Biochemist: The target is a DinB family protein from Cytophagales.

Target sequence: MSASSRDTTEFFDQLTNQVLALRVASYKRLRPLTTEQLNRRPGYDKWSVGQCLEHLNILSGYYLPAVKARLKLAQAKGSAAGANVRSGWLGRRFTNAIRHLDDTAELFSVPKQLAPTGVRLTGTVVEAFNRQLDELLRLLLLARQVDAGAVRVPHPLRPWLKLRLTDVLEMLVVTYQRYMQQAEQAMATNATKHG

Starting minibinder sequence: MKKIELDDDFDIFDFVDDLDKSGFKDYDADGDYVKIYINKDLTIYFEDDNGKIGMYFPDKDKIKDDSDLDLYEKVEKIAKKYYKKPKKQ

Structure prediction before any mutation:
């Protein structure tokens, strides 16, 4: 069996649990941060915690509405969950690439539309991130109820490319995990430098 | 069909950006198969074979329309930028 085929319940359970863990980490580690801590960069070529979150909030603003629109269409057509979820090879490549990003080189190569622009980010960036996590959890619940692997989502920046909705969901969760890890590393580096 | 191995760092977004710059605006792709439709009779396929990315061109000698042949050659010229380089002697 190809590594790209997974049980539908296991697929959505894993993604849901990963998003729940991100929500817990945000409440425990990100909400208490001051504005100064949010904006402190751990190095010349590295994003601050706030910048990592702003990137995710911008990215979510493009992807989550697109996913929602396609899920609503699938619901209206009476789509029903399949037994298995398969990855497309481009979706798999994008997800694997995100998992293996170098935190210095790849951050400066993000598309301009997704790059953080804020100079002084406040706690509102964390609250926006929490709202996007809650929306993603709601979308995961909807996606379980339809044949989400058969649903195509136009890439929001490159609409000529259609991706499996399940690939987009997995890519989003992996992207959230990647930049949360980078935010946590920034916190650890900043704590070491300042005692 | 002719299969051409692509460079290890091939990026489909870069290739399609080059197509756009050259005036190709009518293409569509599905992430499962990665097909670029130049027109109804001219489709380029991409395939991942155990981590090696290949591009498949249709047989050039089966193209009878001069405008399709011009499109084929234009796309082939763009694609050569991404071909896997020969190893040094």
């Amino acid at each position: 069996m190809s590594a790209s085929s997974r049980d539908t319940t296991e697929f959505f359970d894993q993604l849901t649990n990963q998003v729940l863990a991100l929500r817990v980490a945000s409440y425990k580690r990100l909400r208490p941060l001051t504005t100064e801590q949010l904006n402190r960069r751990p190095g010349y070529d590295k994003w601050s915690v706030g910048q990592c979150l702003e990137h995710l909030n911008i990215l979510s603003g493009y992807y989550l509405p697109a996913v929602k629109a396609r899920l609503k269409l699938a619901q209206a057509k009476g789509s029903a969950a399949g037994a298995n979820v398969r990855s497309g090879w481009l979706g798999r490549r994008f997800t694997n690439a995100i998992r293996h990003l170098d935190d210095t080189a790849e951050l400066f190569s993000v598309p301009k539309q997704l790059a953080p622009t804020g100079v002084r980010l406040t706690g509102t960036v964390v609250e926006a991130f929490n709202r996007q996590l809650d929306e993603l959890l709601r979308l995961l619940l909807l996606a379980r109820q339809v044949d989400a692997g058969a649903v195509r989502v136009p890439h929001p920046l490159r609409p000529w490319l259609k991706l499996r909705l399940t690939d987009v969901l997995e890519m989003l969760v992996v992207t959230y995990q990647r930049y949360m890890q980078q935010a946590e590393q920034a916190m650890a580096t900043n704590a070491t430098k300042h005692g | 069909m002719k299969k051409i191995e692509l460079d290890d760092d091939f990026d489909i977004f870069d290739f399609v950006d080059d197509l756009d710059k050259s005036g190709f605006k009518d293409y569509d792709a599905d992430g499962d198969y990665v097909k670029i439709y130049i027109n109804k009779d001219l489709t380029i396929y991409f395939e991942d074979d155990n981590g090696k990315i290949g591009m498949y061109f249709p047989d050039k000698d089966k193209i009878k329309d001069d405008s399709d042949l011009d499109l084929y050659e234009k796309v082939e010229k763009i694609a050569k930028k991404y071909y896997k380089k020969p190893k040094k002697q």

Structural biologist: The structures and their effects on binding are computed predictions, untested by experiment.

Biochemist: Does the Asp32Ser + Phe46Ala candidate outperform our baseline, the starting binder?

Structural biologist: No, it is predicted to underperform badly, with no reliable bound arrangement. In the baseline, loop residue Asp32 forms salt bridges with target Arg152 and Arg164, and strand residue Phe46 rests against target Trp89. Serine removes the charge and alanine the ring, so either could be responsible.

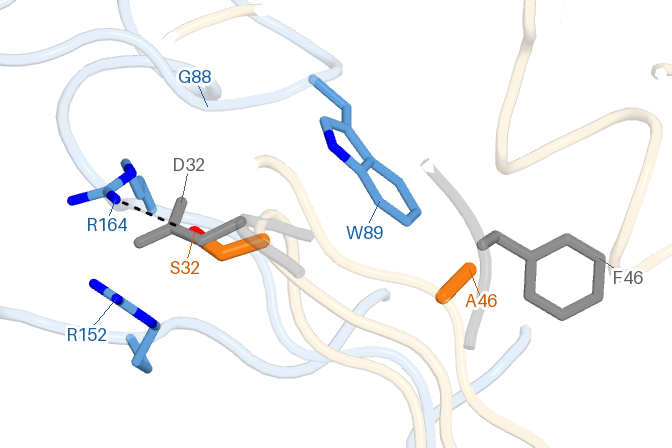
Asp32Ser + Phe46Ala, with old side chains gray, new ones orange, and target Gly88, Trp89, Arg152 and Arg164 blue. Each close-up shows one of several predicted models, with close polar atoms joined by dashes; the discussion ignores those that don't recur across predictions.

Biochemist: Is Asp17Asn + Gly31Asp expected to keep, gain or lose binding?

Structural biologist: It is expected to lose a great deal. The binder's first helix gives up the charge that pairs Asp17 with target Arg158. Loop residue Gly31, whose backbone hydrogen-bonds to target Leu90 and Lys162, acquires a side chain. No dependable complex emerges to show which change matters.

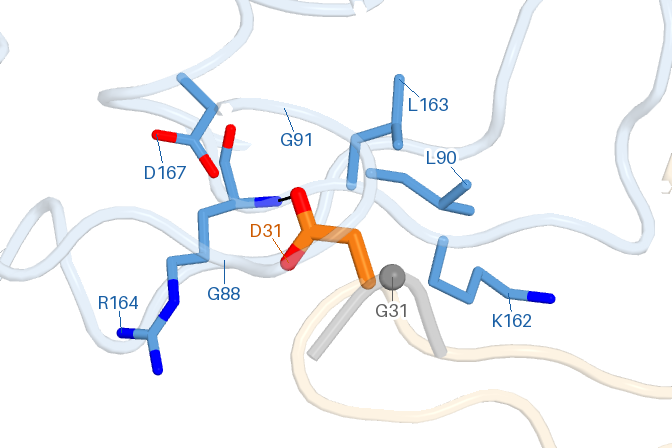
Gly31Asp beside target Leu90, Lys162, Arg164 and Asp167.

Biochemist: Does Phe10Tyr + Phe13Tyr + Asp17Ser + Asp32Pro reduce affinity?

Structural biologist: Yes, predicted affinity falls sharply, and the binder's placement becomes uncertain. Its Phe10 only grazes target Arg93, but helical Phe13 nestles among target Phe94, Arg158, Trp160 and Leu161, where a hydroxyl may be hard to bury. Serine and proline also remove two salt-bridging acids, so there are several possible causes.

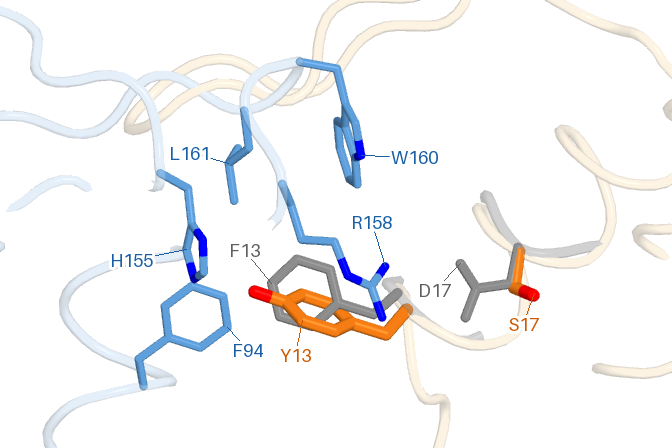
Phe13Tyr + Asp17Ser overlaid on the baseline pose, near target Phe94, Arg158, Trp160 and Leu161.

Biochemist: Rank Phe10Val + Asp28Gln against the baseline: which binds more strongly?

Structural biologist: The baseline, by a wide predicted margin. Glutamine neutralizes the binder's Asp28, a strand residue paired with target Lys162, while valine shrinks a loop residue at the edge of the interface. The candidate has no convincing docked position, so the cause stays open.

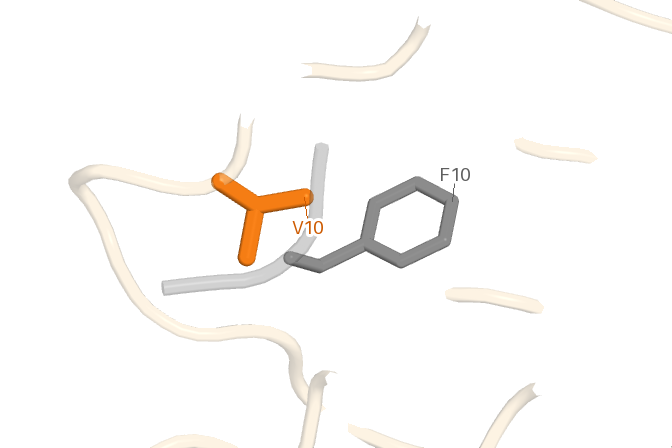
Phe10Val, with no target residue close enough to draw.

Biochemist: Tell me plainly whether Phe46Tyr + Ile53Val helps or harms binding.

Structural biologist: It harms predicted binding severely, leaving no trustworthy complex. These positions lie on binder strands and both contact target Trp89, with Ile53 also reaching target Arg93. An added hydroxyl and a missing methyl group are small changes, which suggests that the fit around that tryptophan is sensitive.

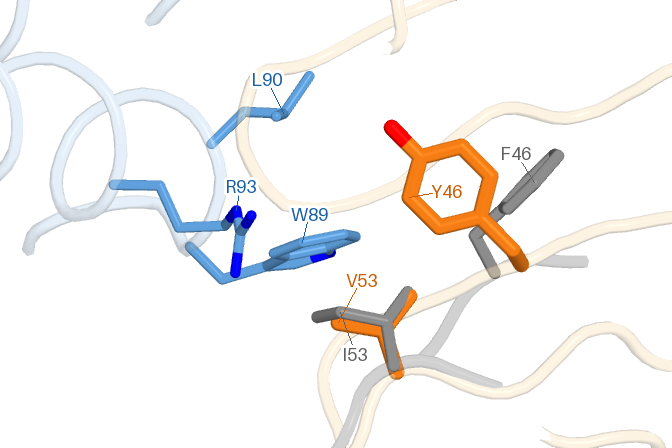
Phe46Tyr + Ile53Val overlaid on the baseline pose, with target Trp89, Leu90 and Arg93.

Biochemist: In what direction, if any, would Asp30Glu + Asp32Gly move binding?

Structural biologist: Steeply downward in the prediction, with no settled binding mode. Both binder aspartates pair with target Arg152. Glutamate keeps the charge but extends it, while glycine removes it and adds flexibility. Together they may unsettle this acidic loop.

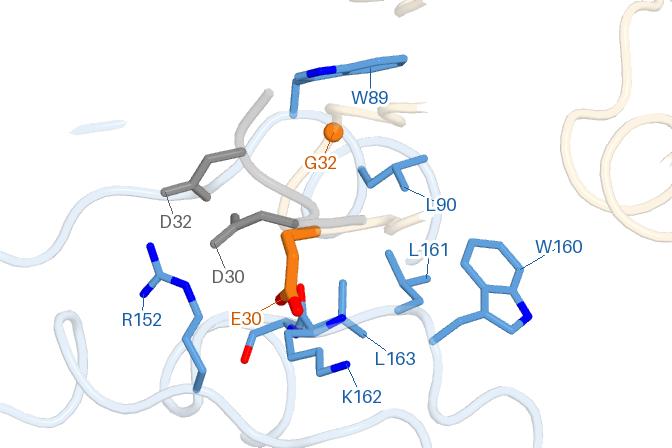
Asp30Glu + Asp32Gly overlaid on the baseline pose, near target Trp89, Arg152 and Lys162.

Biochemist: Does Gly31Ile + Asp32Gln + Glu47Asn + Asp48Tyr outperform the baseline?

Structural biologist: No, it is modelled as far weaker and cannot be placed reliably. The binder loop gains bulk where it meets the target backbone and loses charge beside the target arginines. On a binder strand, Asp48 lies against target Trp89, while Glu47 has no steady contact. The loop changes are plausible causes, but neither is isolated.

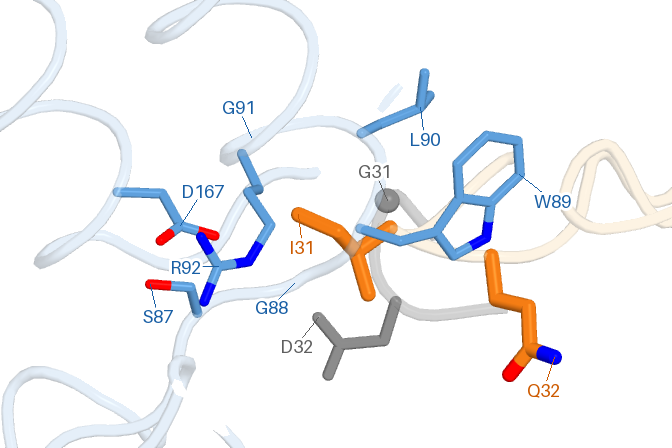
Gly31Ile + Asp32Gln overlaid on the baseline pose, near target Gly88, Trp89, Leu90 and Asp167.

Biochemist: Should Asp28Glu + Asp32Ala keep, gain or lose binding?

Structural biologist: It is predicted to lose heavily, with no clear bound position. Binder residue 28 stays acidic, though the extra length could alter its pairing with target Lys162. Alanine cannot replace the salt bridges to target Arg152 and Arg164, which seems the likelier problem.

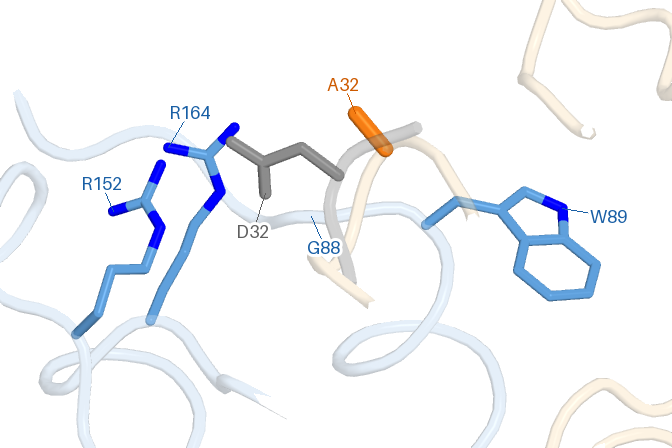
Asp32Ala with target Gly88, Trp89, Arg152 and Arg164.

Biochemist: Does Phe10Tyr + Asp32Thr reduce affinity?

Structural biologist: Yes, computed affinity drops greatly, and the complex is again uncertain. Threonine can hydrogen-bond but offers the target arginines no negative charge. That fits a need for the binder's Asp32, although the new hydroxyl at position 10, near target Arg93, could also contribute.

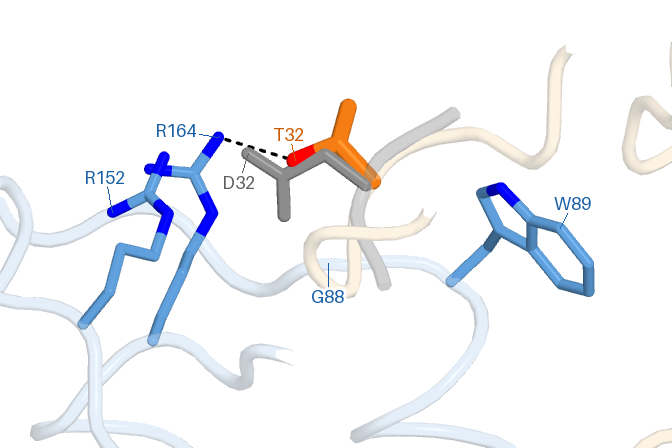
Asp32Thr with target Gly88, Trp89, Arg152 and Arg164.

Biochemist: Which binds more strongly, Ile4Tyr + Asp28Glu or the baseline?

Structural biologist: The candidate is predicted to be much stronger and becomes the baseline. Position 4, on the binder's first strand, has no steady target contact before or after. Glu28 loses the salt bridge to target Lys162, and binder Ala29 loses a backbone hydrogen bond to target Trp160. Meanwhile, binder Leu6 and Phe10 settle against target Trp89, and binder Asp7 gains a backbone hydrogen bond to target Arg93. The benefit may be an indirect repositioning, since the mutated residues' own contacts do not explain it.

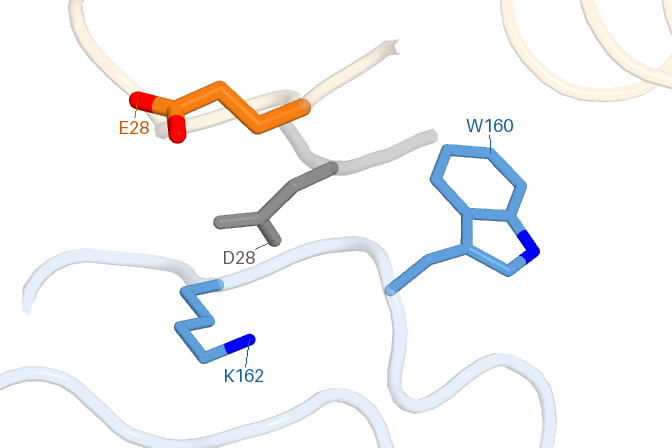
Asp28Glu with target Trp160 and Lys162.

Biochemist: Plainly, does Ser22Ala + Phe57Tyr help or harm?

Structural biologist: It harms predicted binding, so the baseline stands. Binder position 22 is helical and 57 lies on a strand. Neither touches the target steadily in either form, so the contacts offer no explanation.

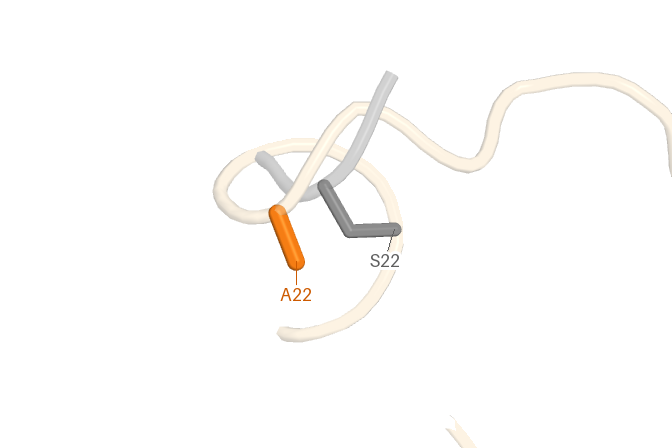
Ser22Ala, with no target residue close enough to draw.

Biochemist: Which way, if any, would Lys3Arg + Asp26Asn + Phe46Ile + Glu47Asp move binding?

Structural biologist: Upward in the prediction, and all four mutations carry forward. Binder Ile46 keeps the hydrophobic contact with target Trp89, so a ring is not essential there. Residue 47 still only brushes that tryptophan, and residues 3 and 26 make no lasting contact.

Elsewhere, binder Glu28 pairs with target Lys162, and binder Ala29 regains its backbone bond to target Trp160. The recently acquired contacts of binder Leu6, Asp7 and Phe10 disappear, while Phe10 gains a backbone hydrogen bond to target Arg93. No single mutation can take the credit.

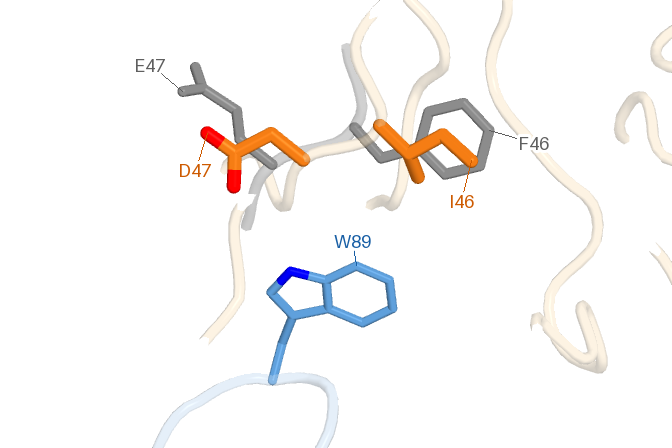
Phe46Ile + Glu47Asp beside target Trp89.

Biochemist: Does Asp8Asn + Phe10Tyr outperform this baseline?

Structural biologist: No, its modelled binding is far poorer. Both binder loop residues lose their backbone hydrogen bonds to target Arg93, and Tyr10 merely skims target Ala97. Binder Asp9 engages that arginine instead, and binder Asp17 hydrogen-bonds to target Trp160. However, binder Ile12 leaves target Phe94 and Trp160, and the Glu28 salt bridge breaks. The altered loop may cost the adjoining helix its hydrophobic fit.

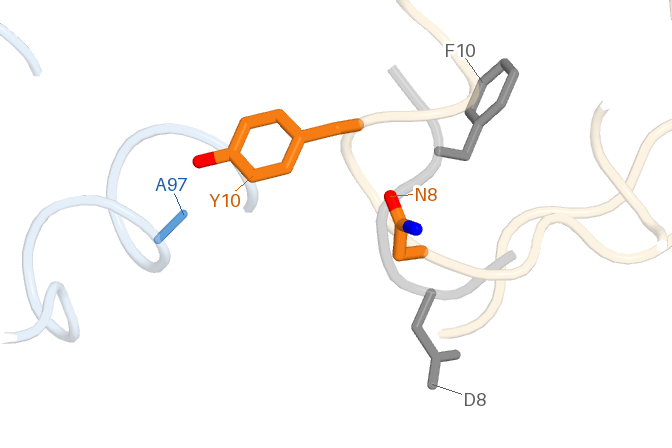
Asp8Asn + Phe10Tyr near target Ala97, with the old binder overlaid on the new pose.

Biochemist: Is Asp17Lys + Gly31Asp likely to keep, gain or lose binding?

Structural biologist: It is expected to gain, and becomes the baseline. Binder Lys17 gives up the salt bridge to target Arg158 and finds no steady partner. In the outgoing baseline, binder Gly31 bonds only to the backbone of target Lys162. Asp31 keeps that bond, adds backbone bonds to target Trp89 and Leu90, and hydrogen-bonds to the backbones of target Gly91 and Arg164. It also fits against target Gly88, Leu163 and Arg164.

Binder Asp32 regains its salt bridge to target Arg152, while binder Glu28 and Asp30 lose theirs. The new network plausibly outweighs those losses and repulsion from nearby target Asp167. Yet Gly31Asp fares badly with Asp17Asn in the starting binder, so its value appears to depend on the surrounding sequence.

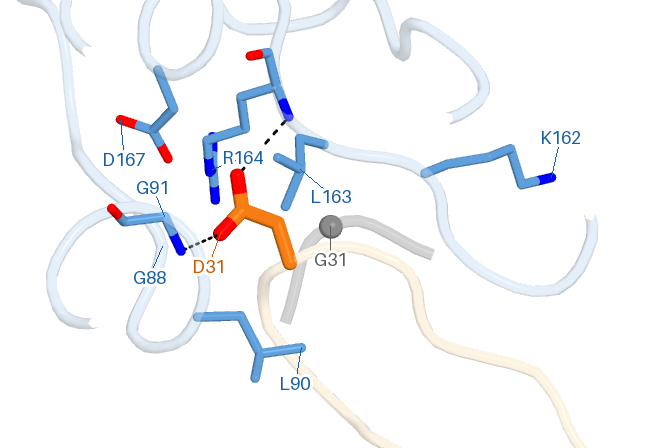
Gly31Asp among target Gly88, Gly91, Lys162, Arg164 and Asp167.

Biochemist: Does Asp31Gly + Thr43Ile reduce affinity?

Structural biologist: Yes, it lowers predicted affinity. Glycine leaves binder position 31 with just the backbone bond to target Lys162, while strand position 43 has no steady contact either way. That supports a role for the aspartate, though an indirect cost from Thr43Ile remains possible.

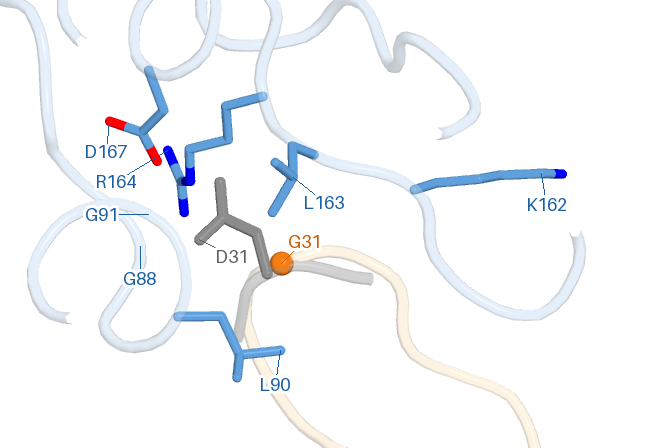
Asp31Gly among target Gly88, Gly91, Lys162, Arg164 and Asp167.

Biochemist: Rank Val16Pro + Asp48Val against the baseline.

Structural biologist: The baseline is predicted to bind much more strongly. Binder Pro16 still touches target Trp160, but proline may distort its helix. Binder Val48 still meets target Trp89 but loses the salt bridge to target Arg92. Although binder Asp31 gains a salt bridge to target Arg164, hydrogen bonds from binder Asp8, Asp30 and Asp31 to target Arg93, Arg152 and Gly91, respectively, disappear.

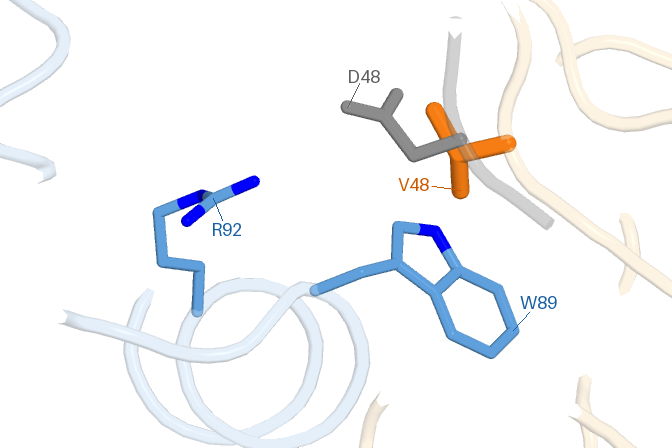
Asp48Val with target Trp89 and Arg92.

Biochemist: Which design comes out best overall?

Structural biologist: The one carrying Lys3Arg + Ile4Tyr + Asp17Lys + Asp26Asn + Asp28Glu + Gly31Asp + Phe46Ile + Glu47Asp. It is predicted to bind far better than the start, with a confidently modelled interface.

Final sequence: MKRYELDDDFDIFDFVKDLDKSGFKNYEADDDYVKIYINKDLTIYIDDDNGKIGMYFPDKDKIKDDSDLDLYEKVEKIAKKYYKKPKKQ

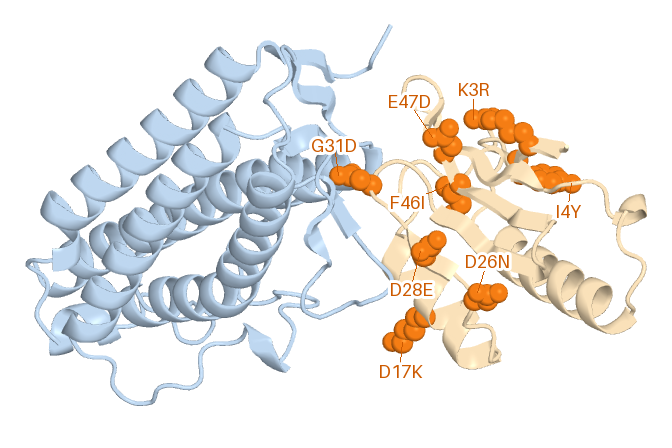
The final complex, with the target pale blue, the binder pale orange, and side chains that differ from the start as orange spheres.

Biochemist: What does this target want from a binder?

Structural biologist: The predictions favor an acidic loop and hydrophobic cover for two target tryptophans. Binder Ala29 pairs with the backbone of target Trp160 and Lys162. In the following loop, Asp30 hydrogen-bonds to target Arg152, Asp31 engages the target backbone in this sequence context, and Asp32 pairs with target Arg152 and Arg164.

Binder Ile12, Phe13, Val16 and Tyr27 supply nonpolar surface around target Trp160, while binder Val34, Ile46 and Ile53 cover target Trp89. Binder Asp48 adds an acid for target Arg92, and binder Asp8 and Phe10 hold target Arg93 through backbone hydrogen bonds.

The predictions disfavor candidates that replace the binder's Asp32 or Phe10, strip the charge from Asp48, or put proline in the contacting helix. Each of those mutations comes with others, so their individual costs remain inferences.